# Side-chain changes in a minibinder against a bacterial DUF427 protein

The site addressed on this bacterial DUF427 domain-containing protein mixed aromatic side chains with charged groups and a glycine-rich loop. A binder had to cover the nonpolar patches while replacing the hydrogen bonds that polar atoms lose when water is displaced. All structures and binding outcomes here were computed, and none was measured experimentally.

Target sequence: MKAIFNGSLLAESDDIVYVDGNPYFPREAMQIQYFRDSRHTSVCGWKGKARYWDLIVDDQIITNVAWSYETPKPDAEAIRYRFAFYSGKGVDVS

Starting 91-residue minibinder: QSPMSDEELKQRLARYFQKLGRAFYGGKGSAEQERVLREMIALLEEAERQSEIEEVFRRALADLREALAQGAPAARMLRILDEYPPKFQQP

Predicted starting complex, target first:
Amino acid sequence: MKAIFNGSLLAESDDIVYVDGNPYFPREAMQIQYFRDSRHTSVCGWKGKARYWDLIVDDQIITNVAWSYETPKPDAEAIRYRFAFYSGKGVDVS
Amino acid sequence: QSPMSDEELKQRLARYFQKLGRAFYGGKGSAEQERVLREMIALLEEAERQSEIEEVFRRALADLREALAQGAPAARMLRILDEYPPKFQQP
């Protein structure tokens, strides 16, 4: 599976975990140079606290493009340190 | 044939929002955005014909129709792309 923004490869892996219909990429598959901590967070009752990331590529800044769970609750351990992407932010995940 | 579930509708809309965002941020002009808007409207109209759909889907349908009627203006498209994916795609 690949995550691409305007021809830039953001992530690629065959080690994908699906939760709530969202594909989660492993941390080591991410091209970290494209991402910056957005300081936005949210809380899912069973998954725990999500961190959000801005995309910085080709002089564009796209806010809150992706999220990750660094301290997931026990039932969400499988997605610890993994990244998922919002649809509608210009990232093509396929 | 059984009506489309809310979960299936959300999944299909999420794929369309991915296409719509790619067209918007890829600078492909309004023609591609309008094509995707027509497909999303058709999906929501079919879901509405099959059964009563939730308020969030009816609101999305109204906003997508208005955007198409105006030729996909950038400010309206950005608001749609920011507002609706978080309502259909749980982090």
């Amino acid at each position: 599976m690949k995550a691409i923004f305007n021809g830039s490869l953001l992530a690629e892996s065959d080690d994908i975990v699906y939760v709530d219909g969202n594909p989660y990429f492993p941390r080591e598959a991410m091209q970290i140079q494209y991402f910056r901590d957005s300081r936005h967070t949210s809380v899912c009752g069973w998954k725990g606290k999500a961190r959000y990331w801005d995309l910085i590529v080709d002089d564009q800044i796209i806010t809150n493009v992706a999220w990750s769970y660094e301290t997931p609750k026990p039932d969400a351990e499988a997605i610890r340190y993994r990244f998922a992407f919002y649809s509608g932010k210009g990232v093509d995940v396929s | 044939q059984s009506p489309m579930s809310d979960e299936e509708l959300k999944q299909r809309l999420a794929r369309y929002f991915q296409k719509l965002g790619r067209a918007f941020y890829g600078g492909k002009g309004s023609a591609e955005q309008e094509r995707v808007l027509r497909e999303m409207i058709a999906l929501l109209e079919e879901a509405e014909r099959q059964s009563e759909i939730e308020e969030v889907f009816r609101r999305a349908l109204a906003d997508l129709r208005e955007a198409l009627a105006q030729g996909a203006p950038a400010a309206r498209m950005l608001r749609i792309l920011d507002e609706y994916p978080p309502k259909f795609q749980q982090p």

The binder's first helix lay against target Phe5, Ile62 and the stretch from Ser87 to Val93. Its fourth helix met target Tyr86, Gly88 and Lys89, and its C-terminal tail reached target Asn22, Tyr52 and Trp67. Each trial altered the working design, the best obtained up to that point.

## Helix 1 and the glycine-rich loop

In trial 1, modeling suggested that the binder gained affinity upon F17M/L64F. Binder Met17 rested against target Ser87, as the phenylalanine had, and position 64 in helix 3 had no persistent target contact either way. The contacts did not explain the gain, and both changes were carried forward.

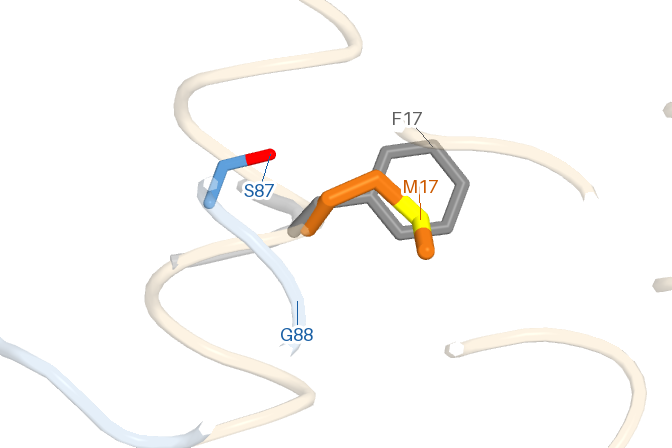
F17M beside target Ser87 and Gly88, with the old side chain gray, the new one orange and target residues blue. Throughout, dashed lines are the polar contacts of just the one model drawn; the discussion ignores those that don't recur across predictions.

In trial 2, the predicted affinity of the Y25W variant came out behind the working design. Binder Tyr25 had covered target Phe5, Ile62, Lys89 and Gly90 and made a backbone hydrogen bond to Asn6. Tryptophan bonded to the target's Gly88 backbone but lost Phe5 and Asn6, while binder Gln18 left target Ser87. The larger ring apparently fitted less well in this setting.

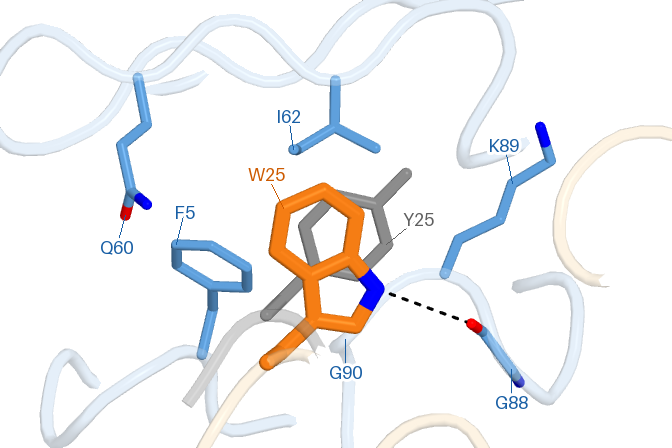
Y25W with target Phe5, Gln60, Ile62 and Gly88 to Gly90.

With A14G/G26R in trial 3, the computed affinity fell. Binder Gly14 lacked the alanine's backbone hydrogen bond to target Ser87, and binder Met17 lost its packing there. Position 26 only grazed target Asn6 before and after. Glycine may have loosened the helix, although neither change was tested alone.

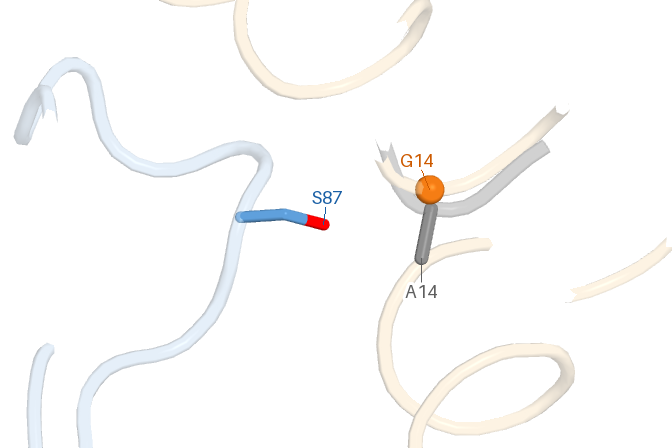
A14G beside target Ser87.

In trial 4, modeling suggested a large loss of affinity upon Q18R/G21I. Binder Gln18 had hydrogen-bonded to target Ser87, Asp92 and the Val93 backbone, and binder Gly21 had skimmed target Gly88 and Gly90. The variant could not be placed reliably. A side chain at 21 may have crowded the loop, but the arginine could also have contributed.

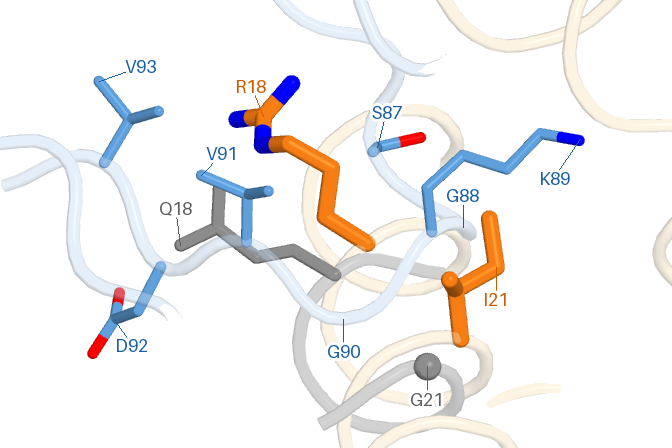
Q18R/G21I laid onto the earlier design's pose, with target residues Ser87 to Val93.

## The surfaces around target Asp92 and Tyr86

In trial 5, the R22L/P86M variant came out ahead in predicted affinity. In helix 1, binder Leu22 replaced the arginine's salt bridge to target Asp92 with packing against Gly90 and Asp92. In helix 4, binder Pro86 had touched only target Tyr86, whereas methionine also reached His40, Tyr52 and Asn64. Binder Asp82 gained a backbone hydrogen bond to target Lys89, and binder Pro85 settled against target Tyr86 and Gly88. The wider packing plausibly outweighed the lost salt bridge and lost Gln18 hydrogen bonds. Both changes were kept, their separate shares unknown.

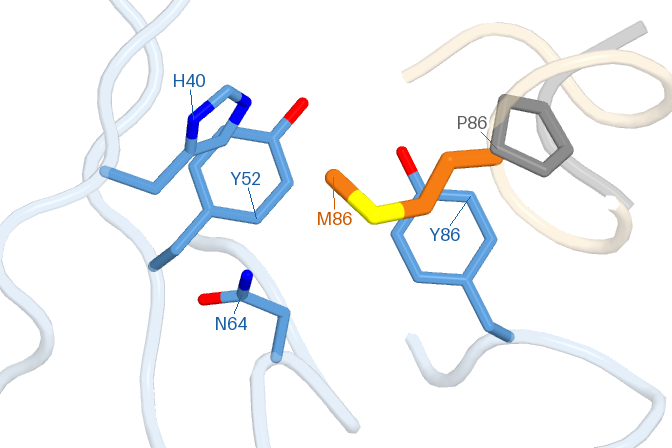
P86M among target His40, Tyr52, Asn64 and Tyr86.

With G21A/M86E in trial 6, the modeled affinity fell sharply, and no dependable binding arrangement emerged. Alanine added bulk where binder Gly21 had approached the target loop, and glutamate put a charge where binder Met86 had lain among aromatic rings. Either could have been responsible.

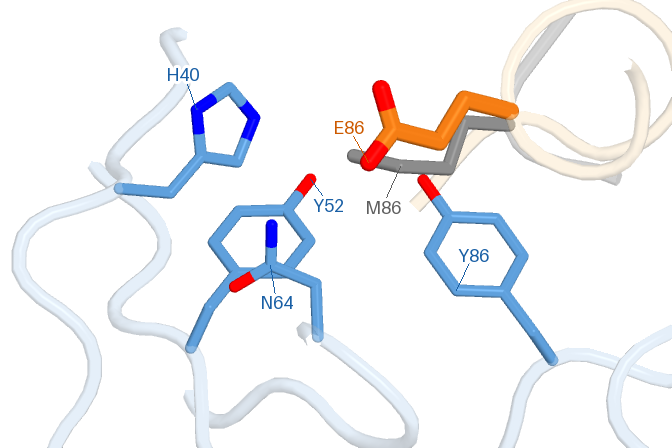
M86E with target His40, Tyr52, Asn64 and Tyr86.

In trial 7, modeling suggested that the binder roughly retained its affinity upon Q89F/P91A. In the tail, binder Phe89 still lay against target Tyr86 but gave up the glutamine's contact with Trp67 and its hydrogen bonds to Asn22, Phe85 and Ser87. Binder Ala91 preserved the proline's backbone bonds to target Lys47 and Tyr69 and its contact with Trp67. The polar network at 89 thus seemed dispensable in this pairing, but the working design was left unchanged.

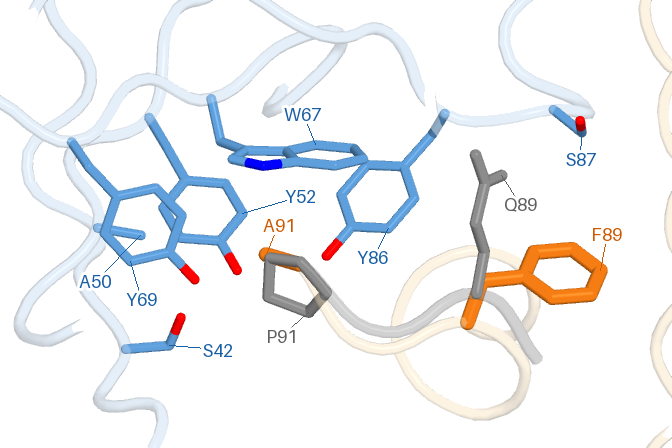
Q89F/P91A with target residues including Tyr52, Trp67, Tyr69, Tyr86 and Ser87.

In trial 8, the predicted affinity of the Q18D/Q89N variant came out far behind. Binder Asp18 still touched target Ser87, while the shorter Asn89 kept only target Asn22 and Tyr86. Binder Gln90 and Pro91 lost backbone bonds to target Asn22 and Lys47, respectively. Since trial 7 had tolerated losing the Gln89 bonds, that loss alone was an unlikely explanation. The new charge near target Asp92 may have mattered.

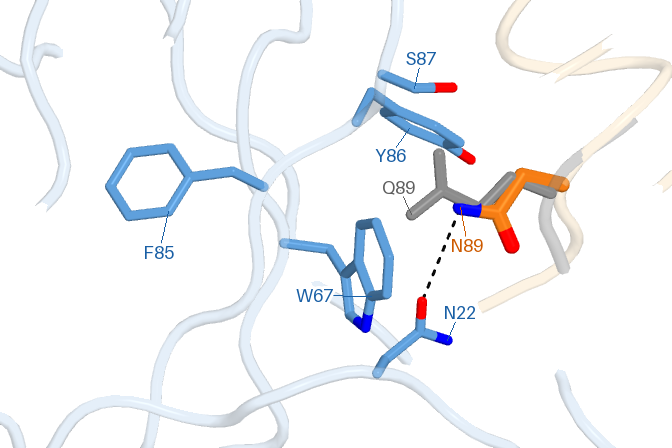
Q89N with target Asn22, Trp67, Phe85, Tyr86 and Ser87.

With M86D in trial 9, the computed affinity fell. Binder Asp86 hydrogen-bonded to target Tyr86 but no longer reached His40, Tyr52 or Asn64. Binder Asp82 lost its backbone bond to target Lys89, and binder Pro85 left target Gly88 and Lys89. A short, charged side chain seemed a poor substitute for methionine's packing.

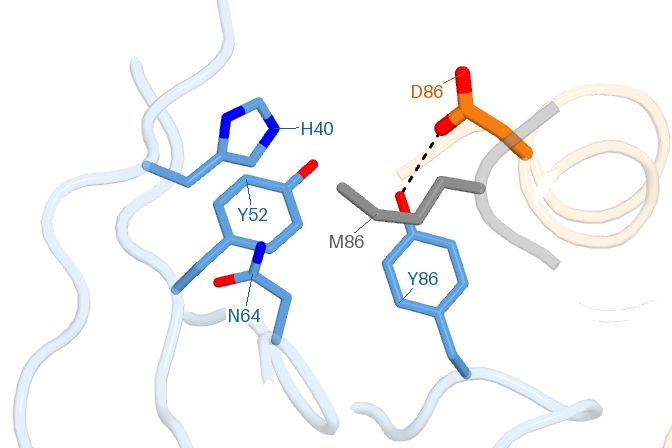
M86D with target His40, Tyr52, Asn64 and Tyr86.

## Helices 1, 3 and 4

In trial 10, modeling suggested a large loss of affinity upon M17Y. Binder Met17 had only brushed target Ser87 and Gly88, whereas tyrosine pressed against both. Meanwhile, binder Tyr25 lost target Phe5, and binder Asp82 and Pro85 lost contacts with the target loop. The rigid ring, longer by a hydroxyl than the original phenylalanine, may have displaced the surrounding interface.

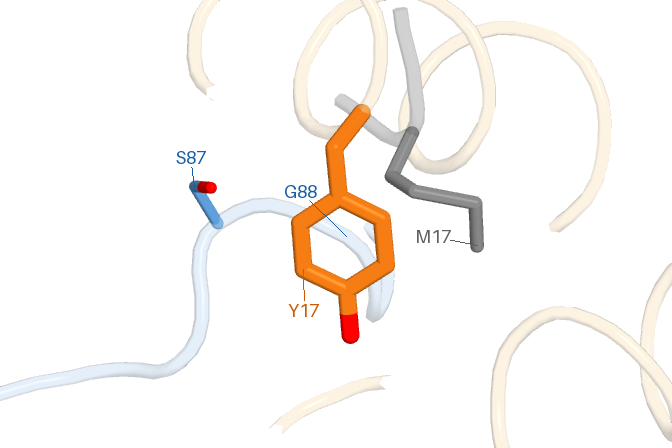
M17Y beside target Ser87 and Gly88.

In trial 11, the Q70E variant came out about even in predicted affinity and was not adopted. Binder position 70, in helix 3, had no lasting target contact as either residue, consistent with the added charge having little effect.

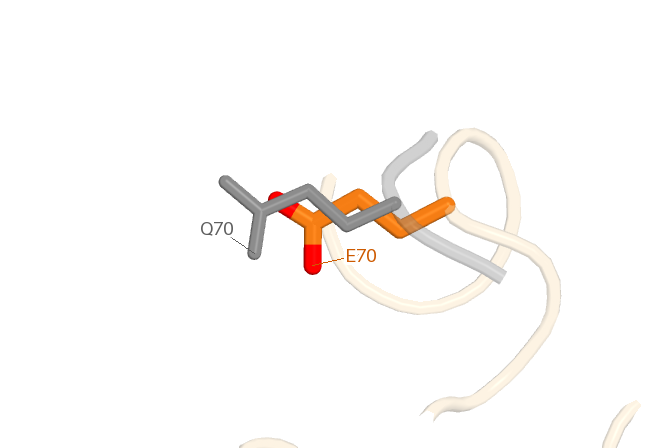
Q70E, with no target residue close enough to be drawn.

With M86S in trial 12, the modeled affinity fell. Binder Ser86 touched only target Tyr86, and binder Asp82 and Pro85 lost the same contacts as with aspartate. A restored bond from binder Gln18 to target Asp92 did not compensate. Because serine is neutral, charge alone was unlikely to explain this position's preferences.

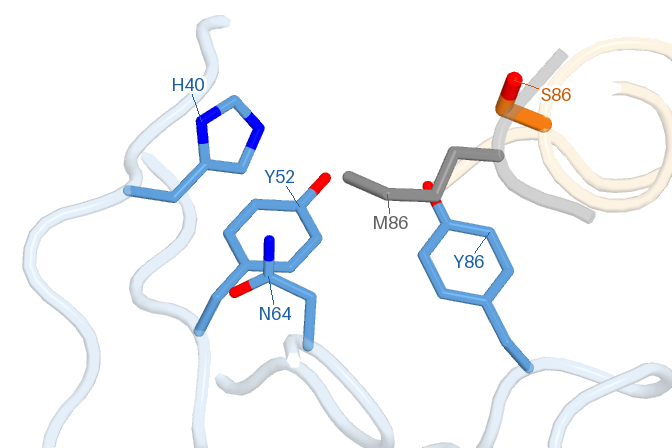
M86S with target His40, Tyr52, Asn64 and Tyr86.

In trial 13, modeling suggested that the binder lost affinity upon M86Y. Despite its size, the new tyrosine contacted only the target's own Tyr86, and the same helix 4 contacts disappeared. Together, these variants implied that a long, flexible, nonpolar chain could reach target His40, Tyr52 and Asn64 where short residues or a rigid ring could not.

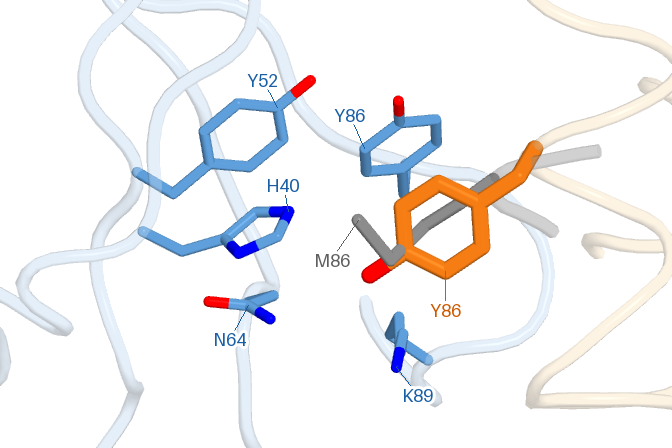
M86Y with target His40, Tyr52, Asn64, Tyr86 and Lys89.

## The C-terminal end and target Trp67

In trial 14, the predicted affinity of the L81I/P91H variant came out far behind. Binder Leu81, in helix 4, had only lightly touched target Gly88 and Lys89. Binder Pro91 had rested on target Trp67, with backbone bonds to Lys47 and Tyr69. The variant's placement was too uncertain to assign contacts, and the changes could not be separated.

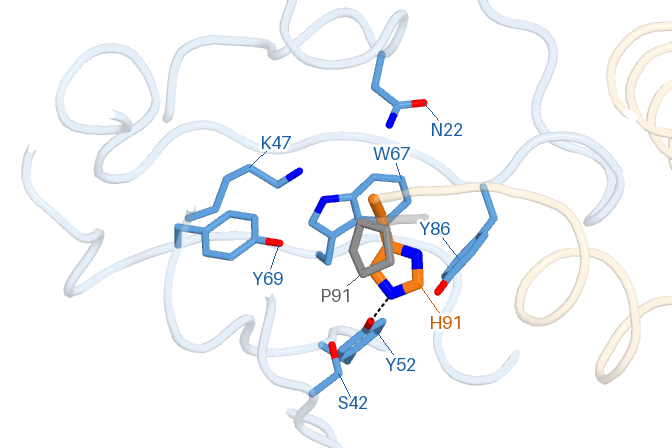
P91H with target residues including Lys47, Tyr52, Trp67 and Tyr69.

With P91L alone in trial 15, the computed affinity fell steeply, again without a trustworthy model of the complex. Alanine had preserved the proline's contacts, whereas both histidine and leucine variants fared poorly. This suggested that the space beside target Trp67 accommodated only a compact residue.

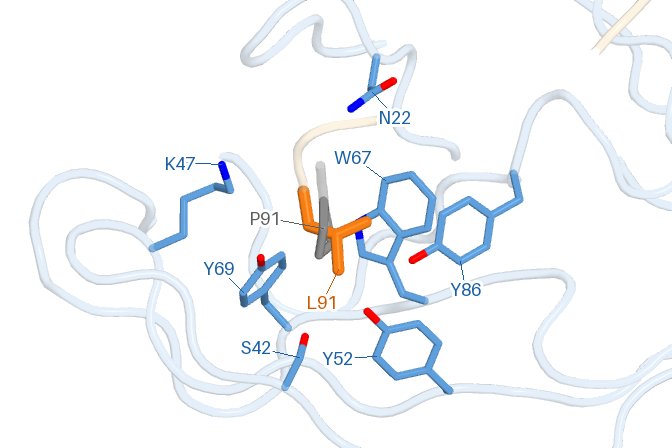
P91L with target residues including Lys47, Tyr52, Trp67 and Tyr69.

## The Phe5 patch and the outlying loops

In trial 16, modeling suggested that the binder gained affinity upon Y25W. This time, binder Trp25 retained the tyrosine's contacts with target Phe5, Ile62, Gly90 and Asn6, reached Gln60 and hydrogen-bonded to the Lys89 backbone. Binder Met86 also gained contact with target Lys89, and the change was kept. The background differed from trial 2 only by R22L/P86M, which may have allowed the larger ring to extend its coverage without leaving Phe5.

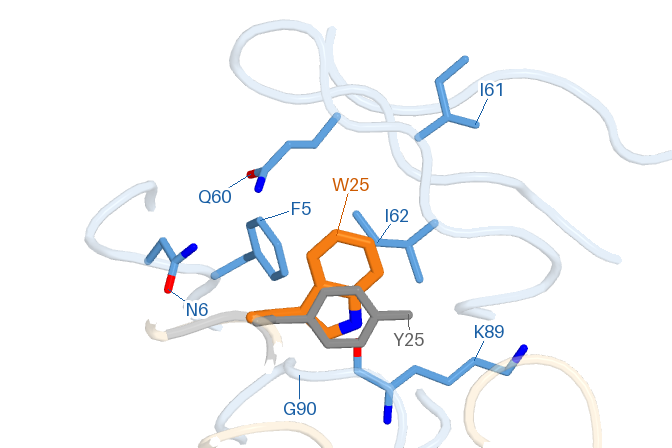
Y25W with target residues including Phe5, Asn6, Gln60, Ile62, Lys89 and Gly90.

In trial 17, the P73E variant came out behind in predicted affinity. This binder loop position had no sustained target contact as either residue, yet binder Met86 lost target Lys89. Proline may have helped orient helix 4, though the contacts offered no direct explanation.

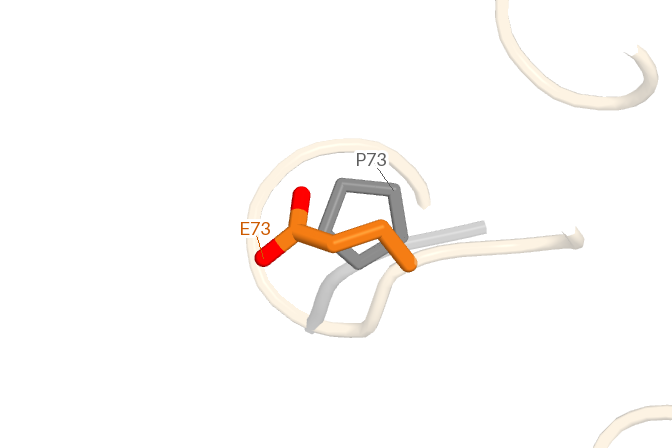
P73E, with no target residue near enough to be shown.

With S51G/E54S in trial 18, the modeled affinity fell sharply. Neither binder loop position engaged the target consistently, before or after. Binder Leu81 gained a backbone bond to target Lys89, while binder Met86 lost contact with it. These small shifts did not account for so large a predicted loss.

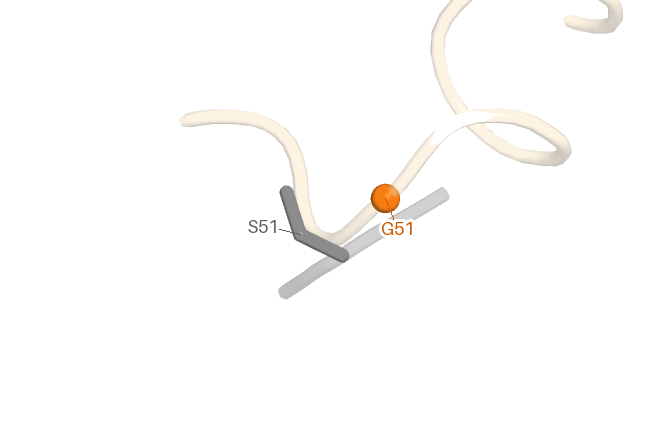
S51G, with no target residue within drawing range.

## The complex and the target's preferences

The best design overall came from trial 16 and carried F17M/R22L/Y25W/L64F/P86M. It was predicted to bind far better than the starting design, with a confidently modeled interface.

Final sequence: QSPMSDEELKQRLARYMQKLGLAFWGGKGSAEQERVLREMIALLEEAERQSEIEEVFRRALADFREALAQGAPAARMLRILDEYPMKFQQP

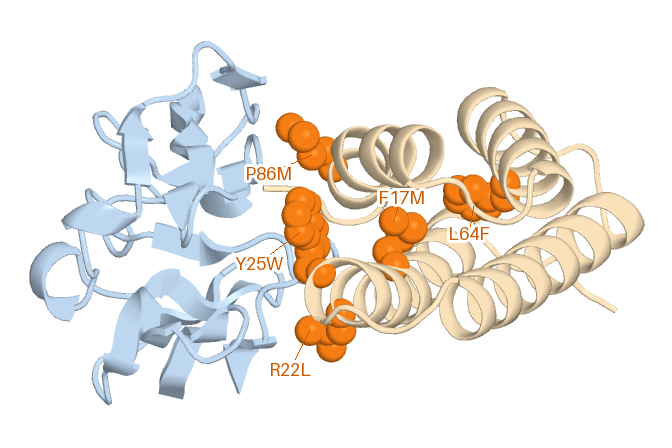
The whole final complex, with the target pale blue, the binder pale orange and side chains differing from the start as orange spheres.

The predictions favored flexible, nonpolar methionine at binder position 86, against target His40, Tyr52, Asn64 and Tyr86, over aspartate, serine or tyrosine. They favored an aromatic ring at binder position 25 over target Phe5 and Ile62, with tryptophan preferred only alongside binder Leu22 and Met86. At binder position 91 they favored a compact residue beside target Trp67, its backbone bonded to Lys47 and Tyr69. Binder Asp82 and Pro85 held the target loop around Lys89 in the best model, while the hydrogen bonds of binder Gln89 appeared more negotiable.

Along helix 1, the predictions favored methionine over tyrosine at 17 and retaining Ala14, Gln18 and Gly21, although those three were changed only in pairs. They also argued against bulk at 91 and against assuming that the binder's loops could be altered freely because they did not touch the target.